# Designing a nanobody against a phytanoyl-CoA dioxygenase family protein

The target, a phytanoyl-CoA dioxygenase family protein from Phenylobacterium sp.: MAAQCSFSAPDGLSRPRLLWSLPAILWHTDVPRAPQAGCPGVQVFTFLSPVGPGAGGTLVAAGSHRLLNDEGELRSKAIKARLRALPPFARLMDPAHPDRPAAPGPLGEADGVPIEVVELTGAPGDLLLMDMRALHTAAPNASAAPRLMMTWRFLGEG

The starting nanobody, numbered sequentially and not by an antibody scheme: QVQLVESGGGLVQAGGSLRLSCAASGRTSSISLMGWFRQAPGKEREFVAVVLVANDDEDYAHSVKGRFTISRDNAKNTVYLQMNSLKPEDTAVYYCAVSLGHPHIDNIQYWGQGTQVTVSS

Backbone model:
Amino acid sequence: MAAQCSFSAPDGLSRPRLLWSLPAILWHTDVPRAPQAGCPGVQVFTFLSPVGPGAGGTLVAAGSHRLLNDEGELRSKAIKARLRALPPFARLMDPAHPDRPAAPGPLGEADGVPIEVVELTGAPGDLLLMDMRALHTAAPNASAAPRLMMTWRFLGEG
Amino acid sequence: QVQLVESGGGLVQAGGSLRLSCAASGRTSSISLMGWFRQAPGKEREFVAVVLVANDDEDYAHSVKGRFTISRDNAKNTVYLQMNSLKPEDTAVYYCAVSLGHPHIDNIQYWGQGTQVTVSS
Repeated sequence: MAAQCSFSAPDGLSRPRLLWSLPAILWHTDVPRAPQAGCPGVQVFTFLSPVGPGAGGTLVAAGSHRLLNDEGELRSKAIKARLRALPPFARLMDPAHPDRPAAPGPLGEADGVPIEVVELTGAPGDLLLMDMRALHTAAPNASAAPRLMMTWRFLGEG
Repeated sequence: QVQLVESGGGLVQAGGSLRLSCAASGRTSSISLMGWFRQAPGKEREFVAVVLVANDDEDYAHSVKGRFTISRDNAKNTVYLQMNSLKPEDTAVYYCAVSLGHPHIDNIQYWGQGTQVTVSS
């Protein structure tokens, strides 16, 4: 069992107000180097502070895990390259794409799987469970308060 | 606390190359992201390149993609920026940066002192 604490401070003391935007970079997975077919494990998020919309909660491309049922030694970089070839993710990961969404929400289908960007929000003590194959990224904190979250990874037997 | 020491900046002709290095020391166990930002005179500091510590994923600003390469050595506390095909608009102070925990370019906790890169035409 591995645990990781994460912290995001609000921007605004050392530069002009941070504007929230949907990230185009650092979409990734935390799948182990030699993933098995099926779910390799779960990542659990909990909130240590209130995290509302735009407050730095993790963004998840919901449904992306359903595209990654392949066996093999896939790394996040290779998975990202594979998904980038599919239209919803091509739009998401190209900041110059004319049809790129500005906010969380539906991205369309990839190989018959609906894909949607979901922002993780919650109250202190809430728990969120995510398939470790789900593509996700950190988001800016455009709120006035620090964002405090913890994450744990519970690996399956391999 | 983390300390960051950059090196490798200098004066170079357009079309030339430079390699920047940044060594991290101190309490480095929580470093989740290492990267490079730059600030040109009269402009805001901007993202250049980053690498995630957990999986070595990397990403770049569009203005440098294909010309710059970020890398991290196997010892895990040093990050490099190979800058090829340099242009006068790449002239800036380049800063090493790290995030602890939350791996986002808007969540940098420690910055280096910066190293000047000047590209002459």

Every structure and binding effect described here is a computational prediction, not a measurement.

## The binding loops and their surroundings

The first candidate combines L52V and D59N in the binder's CDR2 with D106I in CDR3. When these are modeled, the complex is greatly destabilized. In the starting design, our first parent, L52 rests against target L26 and H28, and D106 against target L18. Binder D59 forms salt bridges with target K80 and R84 and hydrogen-bonds to the L26 backbone. Losing that charge is a plausible cause, but the candidate has no reliable pose to inspect.

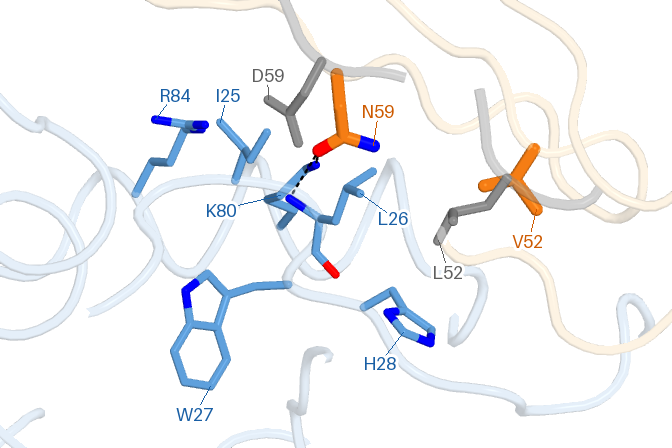
D59N and L52V near target I25, L26, H28, K80 and R84, with old side chains gray, new ones orange and target residues blue. Only one of the repeated predictions is pictured each time, with dashes for its possible hydrogen bonds; the text goes by what most predictions agree on, which may be fewer bonds.

M34A, in CDR1, seems inconsequential for predicted binding. Neither methionine nor alanine makes steady contact with the target, so the parent stays.

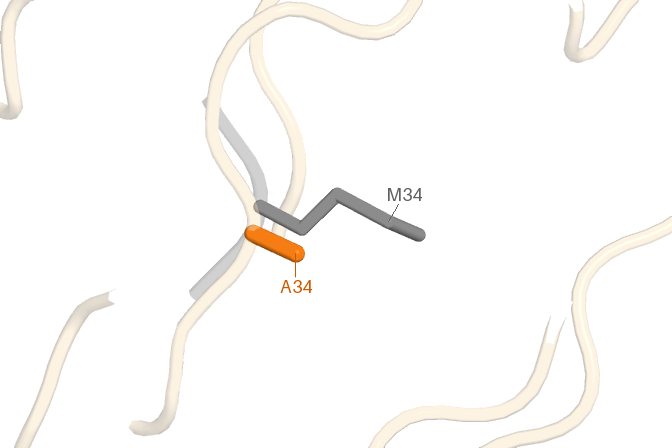
M34A, with no target residue close enough to draw.

The model suggests that D59A, D106W and N107L together leave affinity far lower than before. Again no reliable pose emerges. Alanine cannot make D59's salt bridges, and leucine lacks the amide of N107, which hydrogen-bonds to the target's F7 backbone. This candidate and the first both alter binder positions 59 and 106, so we cannot separate their effects.

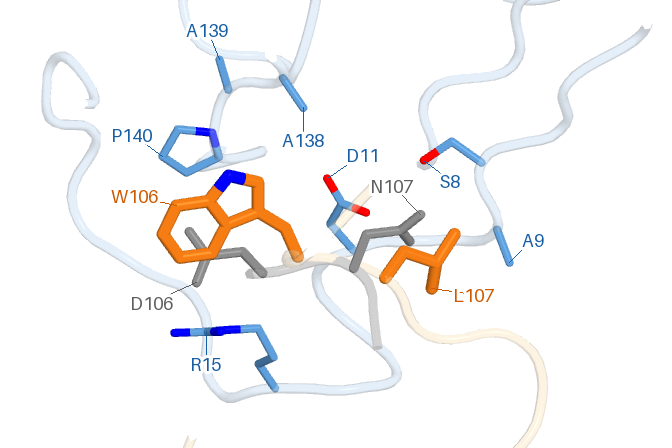
D106W and N107L near target S8, A9, D11, R15 and A138.

## CDR2 and the target helix

Next comes E58D in CDR2, a predicted improvement on the parent. The aspartate keeps the salt bridge to target K77 and gains a backbone hydrogen bond to target K80. A side chain one methylene shorter may let the loop settle closer to this positively charged helix. This candidate becomes the parent.

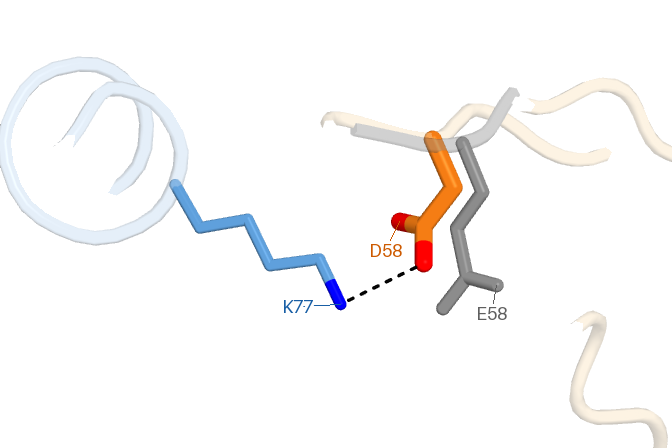
E58D beside target K77.

If the binder takes D56E, D58Y and Q109W, it is expected to bind far less strongly. Binder D56 had a salt bridge with target R33, whereas E56 only grazes K77. Y58 merely brushes target K77 and K80, and position 109 loses its faint contact with target D11. The pose shifts, and despite some new packing, binder H102 loses its hydrogen bond to target R147. The broken salt bridges probably contribute to the loss.

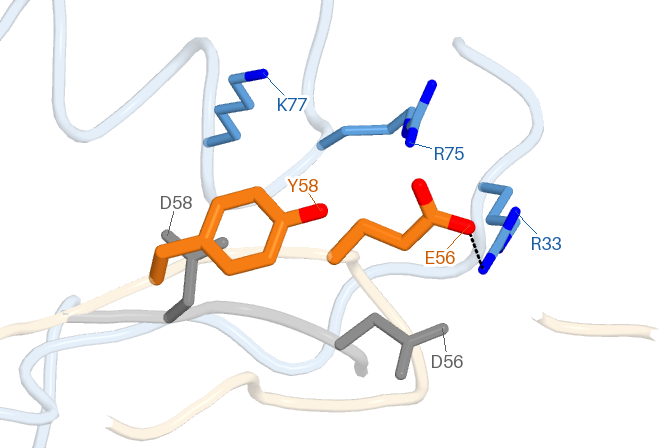
D58Y and D56E near target R33, R75 and K77.

Following V50I, N55R and G101D, predicted binding is much weaker. I50 still lies against target L26, and D101 finds no steady partner. R55 trades the asparagine's hydrogen bond to the target's T29 backbone for packing on H28 and a salt bridge with D30. Meanwhile, binder L52 leaves target H28, and binder H102 loses its bond to R147. A new salt bridge does not guarantee a better interface.

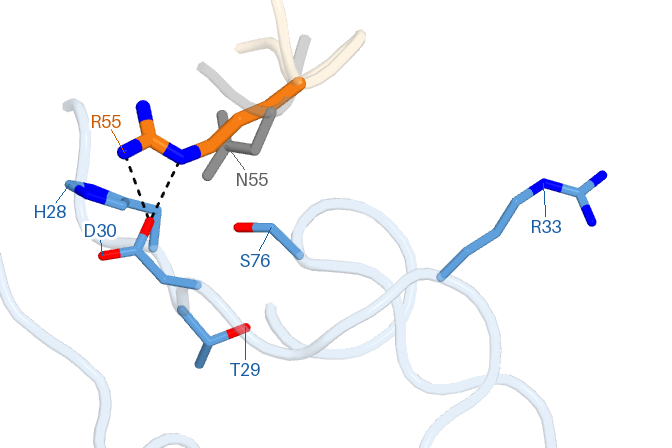
N55R among target H28, T29, D30, R33 and S76.

## CDR3 and the rim of the site

When H102Q is modeled in CDR3, the complex is essentially unaffected. Glutamine keeps the hydrogen bond to the target's A139 backbone and exchanges one to R147 for one to S8. This looks like an even trade between polar side chains, and the parent stays.

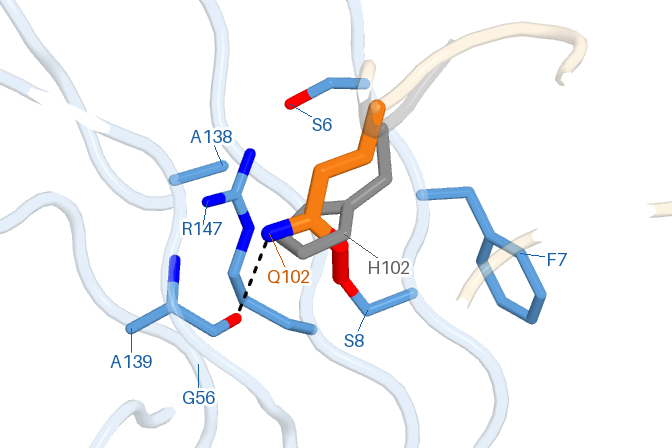
H102Q near target S6, S8, A138, A139 and R147.

It seems that A54F, H102Q and H104S together are favorable to predicted binding. In CDR2, F54 reaches target D30, where alanine made no steady contact. Q102 hydrogen-bonds to target S8, while S104 gives up the histidine's packing on target A138, A139 and P140 and only skims A138. Since H102Q alone was neutral, the gain probably involves position 54 or 104, though neither is isolated. All three substitutions pass into the new parent.

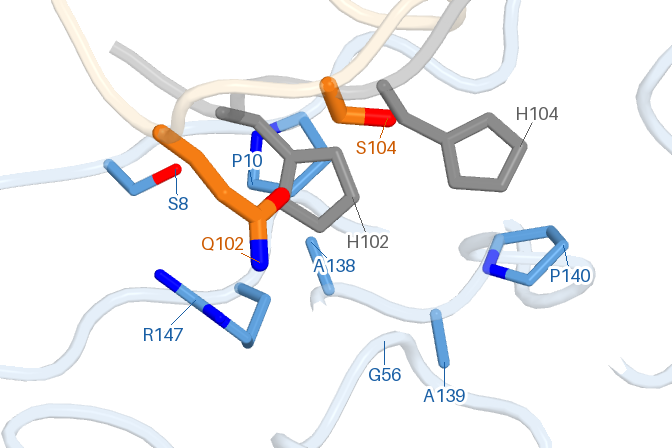
H102Q and H104S near target S8, A138, A139, P140 and R147.

The model suggests that S104G leaves affinity lower than before. The faint contact moves from target A138 to L26, and binder Q102 loses its hydrogen bond to target S8. Glycine may make CDR3 too flexible to hold that neighbor in place, so serine stays.

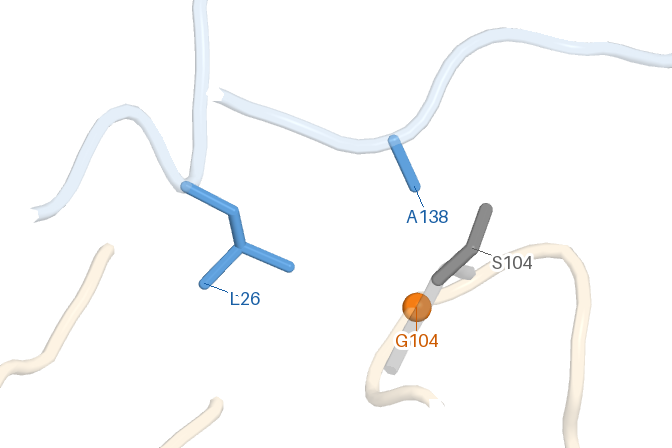
S104G with target L26 and A138.

## Around the target loop from I25 to D30

For L52N, the prediction is a regression from the parent. Leucine covered target L26 and H28, but asparagine makes no steady contact. Although binder L33 now meets L26, F54 leaves target D30, and D57 loses its hydrogen bond to target S76. A polar amide seems a poor replacement for a nonpolar side chain that may also support the surrounding loop.

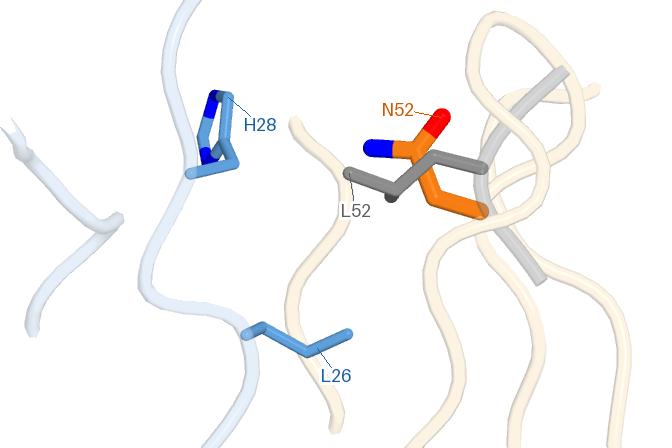
L52N facing target L26 and H28.

With N55S, the binder is expected to bind about as strongly. Serine gives up the hydrogen bond to the target's T29 backbone and only lightly touches H28, T29, D30 and S76. Binder Q102 gains a hydrogen bond to target R147, which may compensate. The T29 bond appears dispensable, but the parent keeps N55.

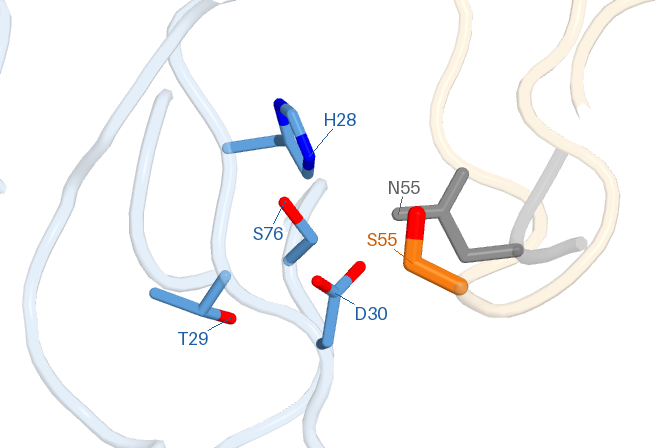
N55S near target H28, T29, D30 and S76.

Following D57S, D58W and S104W, the binder is predicted to bind far more weakly. No reliable pose remains. In the parent, D57 and D58 pair with target K80 and K77, and S104 only skims A138. Removing those charges and introducing bulky rings could each be harmful, and this candidate cannot distinguish between them.

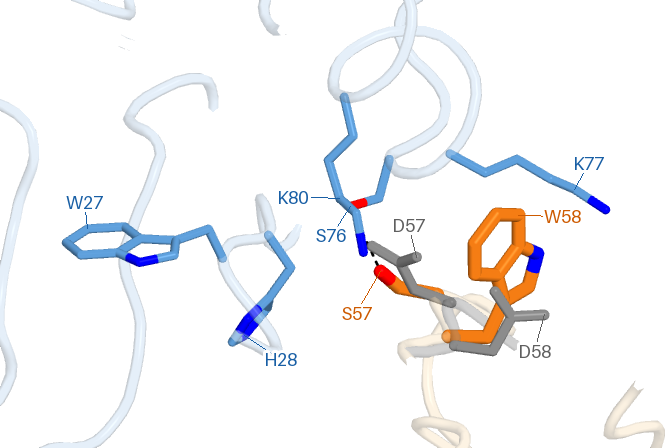
D57S and D58W near target W27, H28, S76, K77 and K80.

When I105E is modeled in CDR3, the complex is destabilized. Both residues lie against target I25, and binder L33 even gains contact with L26, so the contacts alone do not explain the loss. One possibility is the cost of drawing a carboxylate out of water and onto a hydrophobic surface. Isoleucine stays.

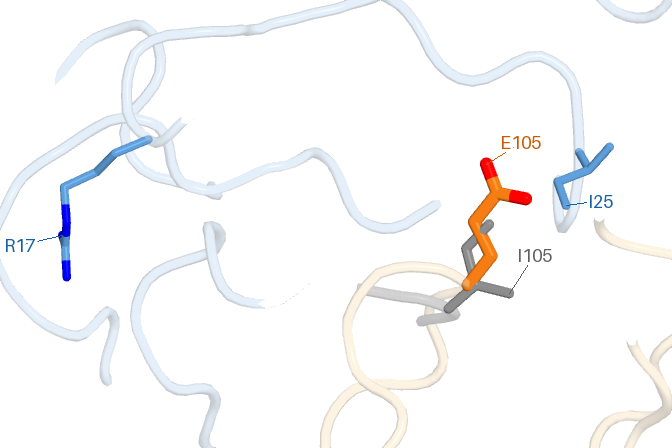
I105E near target R17 and I25.

L52I seems favorable to predicted binding. Isoleucine covers target L26 and H28 as leucine did, but its neighbors adjust: binder L33 meets L26, and F54 reaches H28. Binder Q102 switches a hydrogen bond from target S8 to T58. Branching closer to the backbone may give a snugger fit with the same nonpolar bulk. This candidate becomes the parent.

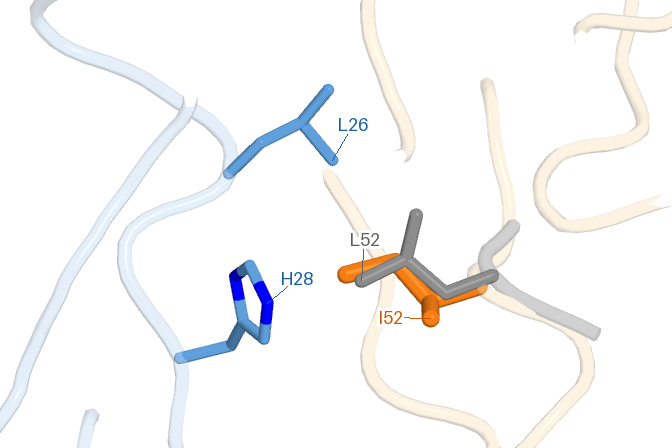
L52I against target L26 and H28.

## The edges of CDR2 and CDR3

The model suggests that F54Y, D57H and Q102S leave affinity about where it was. Y54 keeps contact with target D30 but not H28, and S102 loses the hydrogen bonds to target T58 and R147. H57 retains the bond to target S76 and lies against L26, H28 and K80. Binder D58 now forms the salt bridge to K80 in place of D57 and D59, which may explain why losing a charge is tolerated. The parent stays.

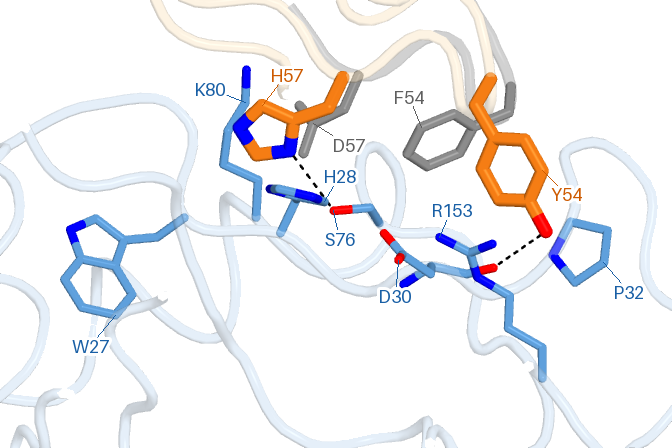
D57H and F54Y near target W27, H28, D30, S76 and K80.

N55Y, by itself, is predicted to be a large regression from the parent. Tyrosine abandons target T29 and S76 to pack against and hydrogen-bond with D30, while binder F54 loses both H28 and D30. The new ring appears to displace its neighbor. With serine tolerated here and arginine part of a much weaker candidate, size is the likely problem.

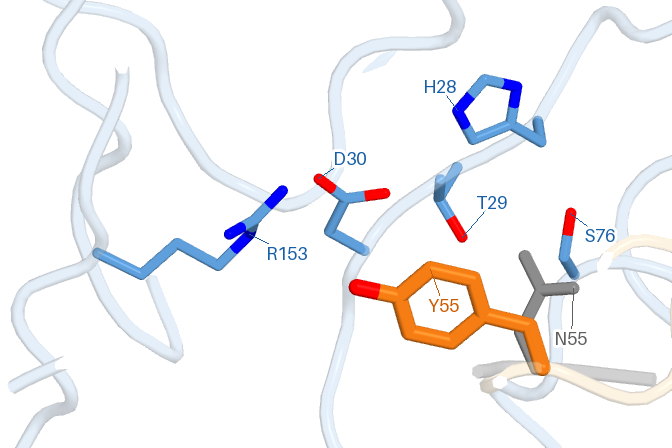
N55Y among target H28, T29, D30, S76 and R153.

If the binder takes G101M in CDR3, it is expected to bind just as strongly. Glycine only grazed target Q4, whereas M101 makes a backbone hydrogen bond to it and rests on C5. Binder Q102, however, loses its bond to target T58. The changes may cancel, and the parent stays.

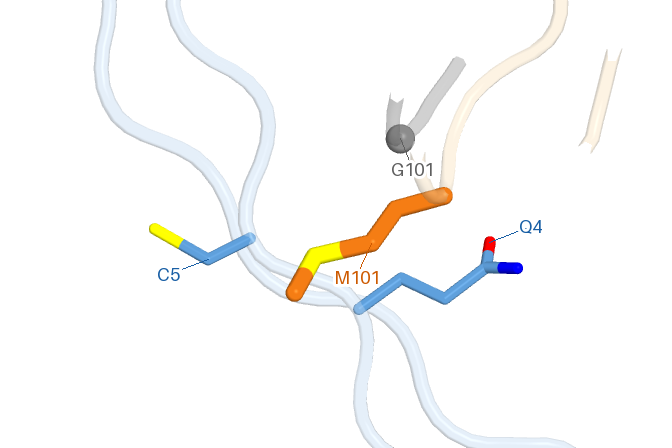
G101M beside target Q4 and C5.

## The whole interface

The best design carries L52I, A54F, E58D, H102Q and H104S. It is predicted to bind far better than the starting nanobody, with a confidently modeled interface.

Its sequence: QVQLVESGGGLVQAGGSLRLSCAASGRTSSISLMGWFRQAPGKEREFVAVVIVFNDDDDYAHSVKGRFTISRDNAKNTVYLQMNSLKPEDTAVYYCAVSLGQPSIDNIQYWGQGTQVTVSS

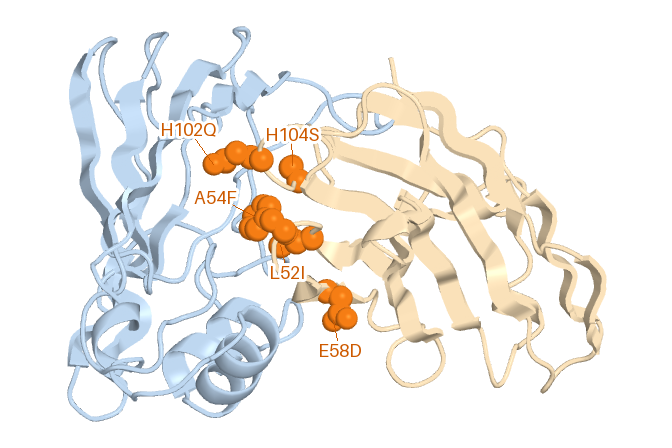
The final complex, with the target pale blue, the binder pale orange and side chains that differ from the start as orange spheres.

The predictions favor nonpolar cover for target I25, L26 and H28, supplied by binder L33, F47, V50, I52 and I105. Isoleucine is the best residue tried at 52, and an aromatic ring at 54 extends the contact to target D30. Avoid asparagine at 52 and glutamate at 105.

They also favor an acidic stretch at binder positions 57 to 59, facing target K77, K80 and R84. Aspartate beats glutamate at 58, while 57 can accept histidine in at least one combination. Every candidate that removes the charge at 58 or 59 fares far worse, though always alongside other substitutions, so keeping both is prudent.

Elsewhere, the models prefer a small polar residue at binder position 55, where it leaves room for F54, and serine over glycine at 104. Position 102 accepts histidine or glutamine near target R147, and N107 keeps its hydrogen bond to the target's F7 backbone. Above all, avoid gaining a contact at a neighbor's expense, as a bulky side chain at 55 appears to do.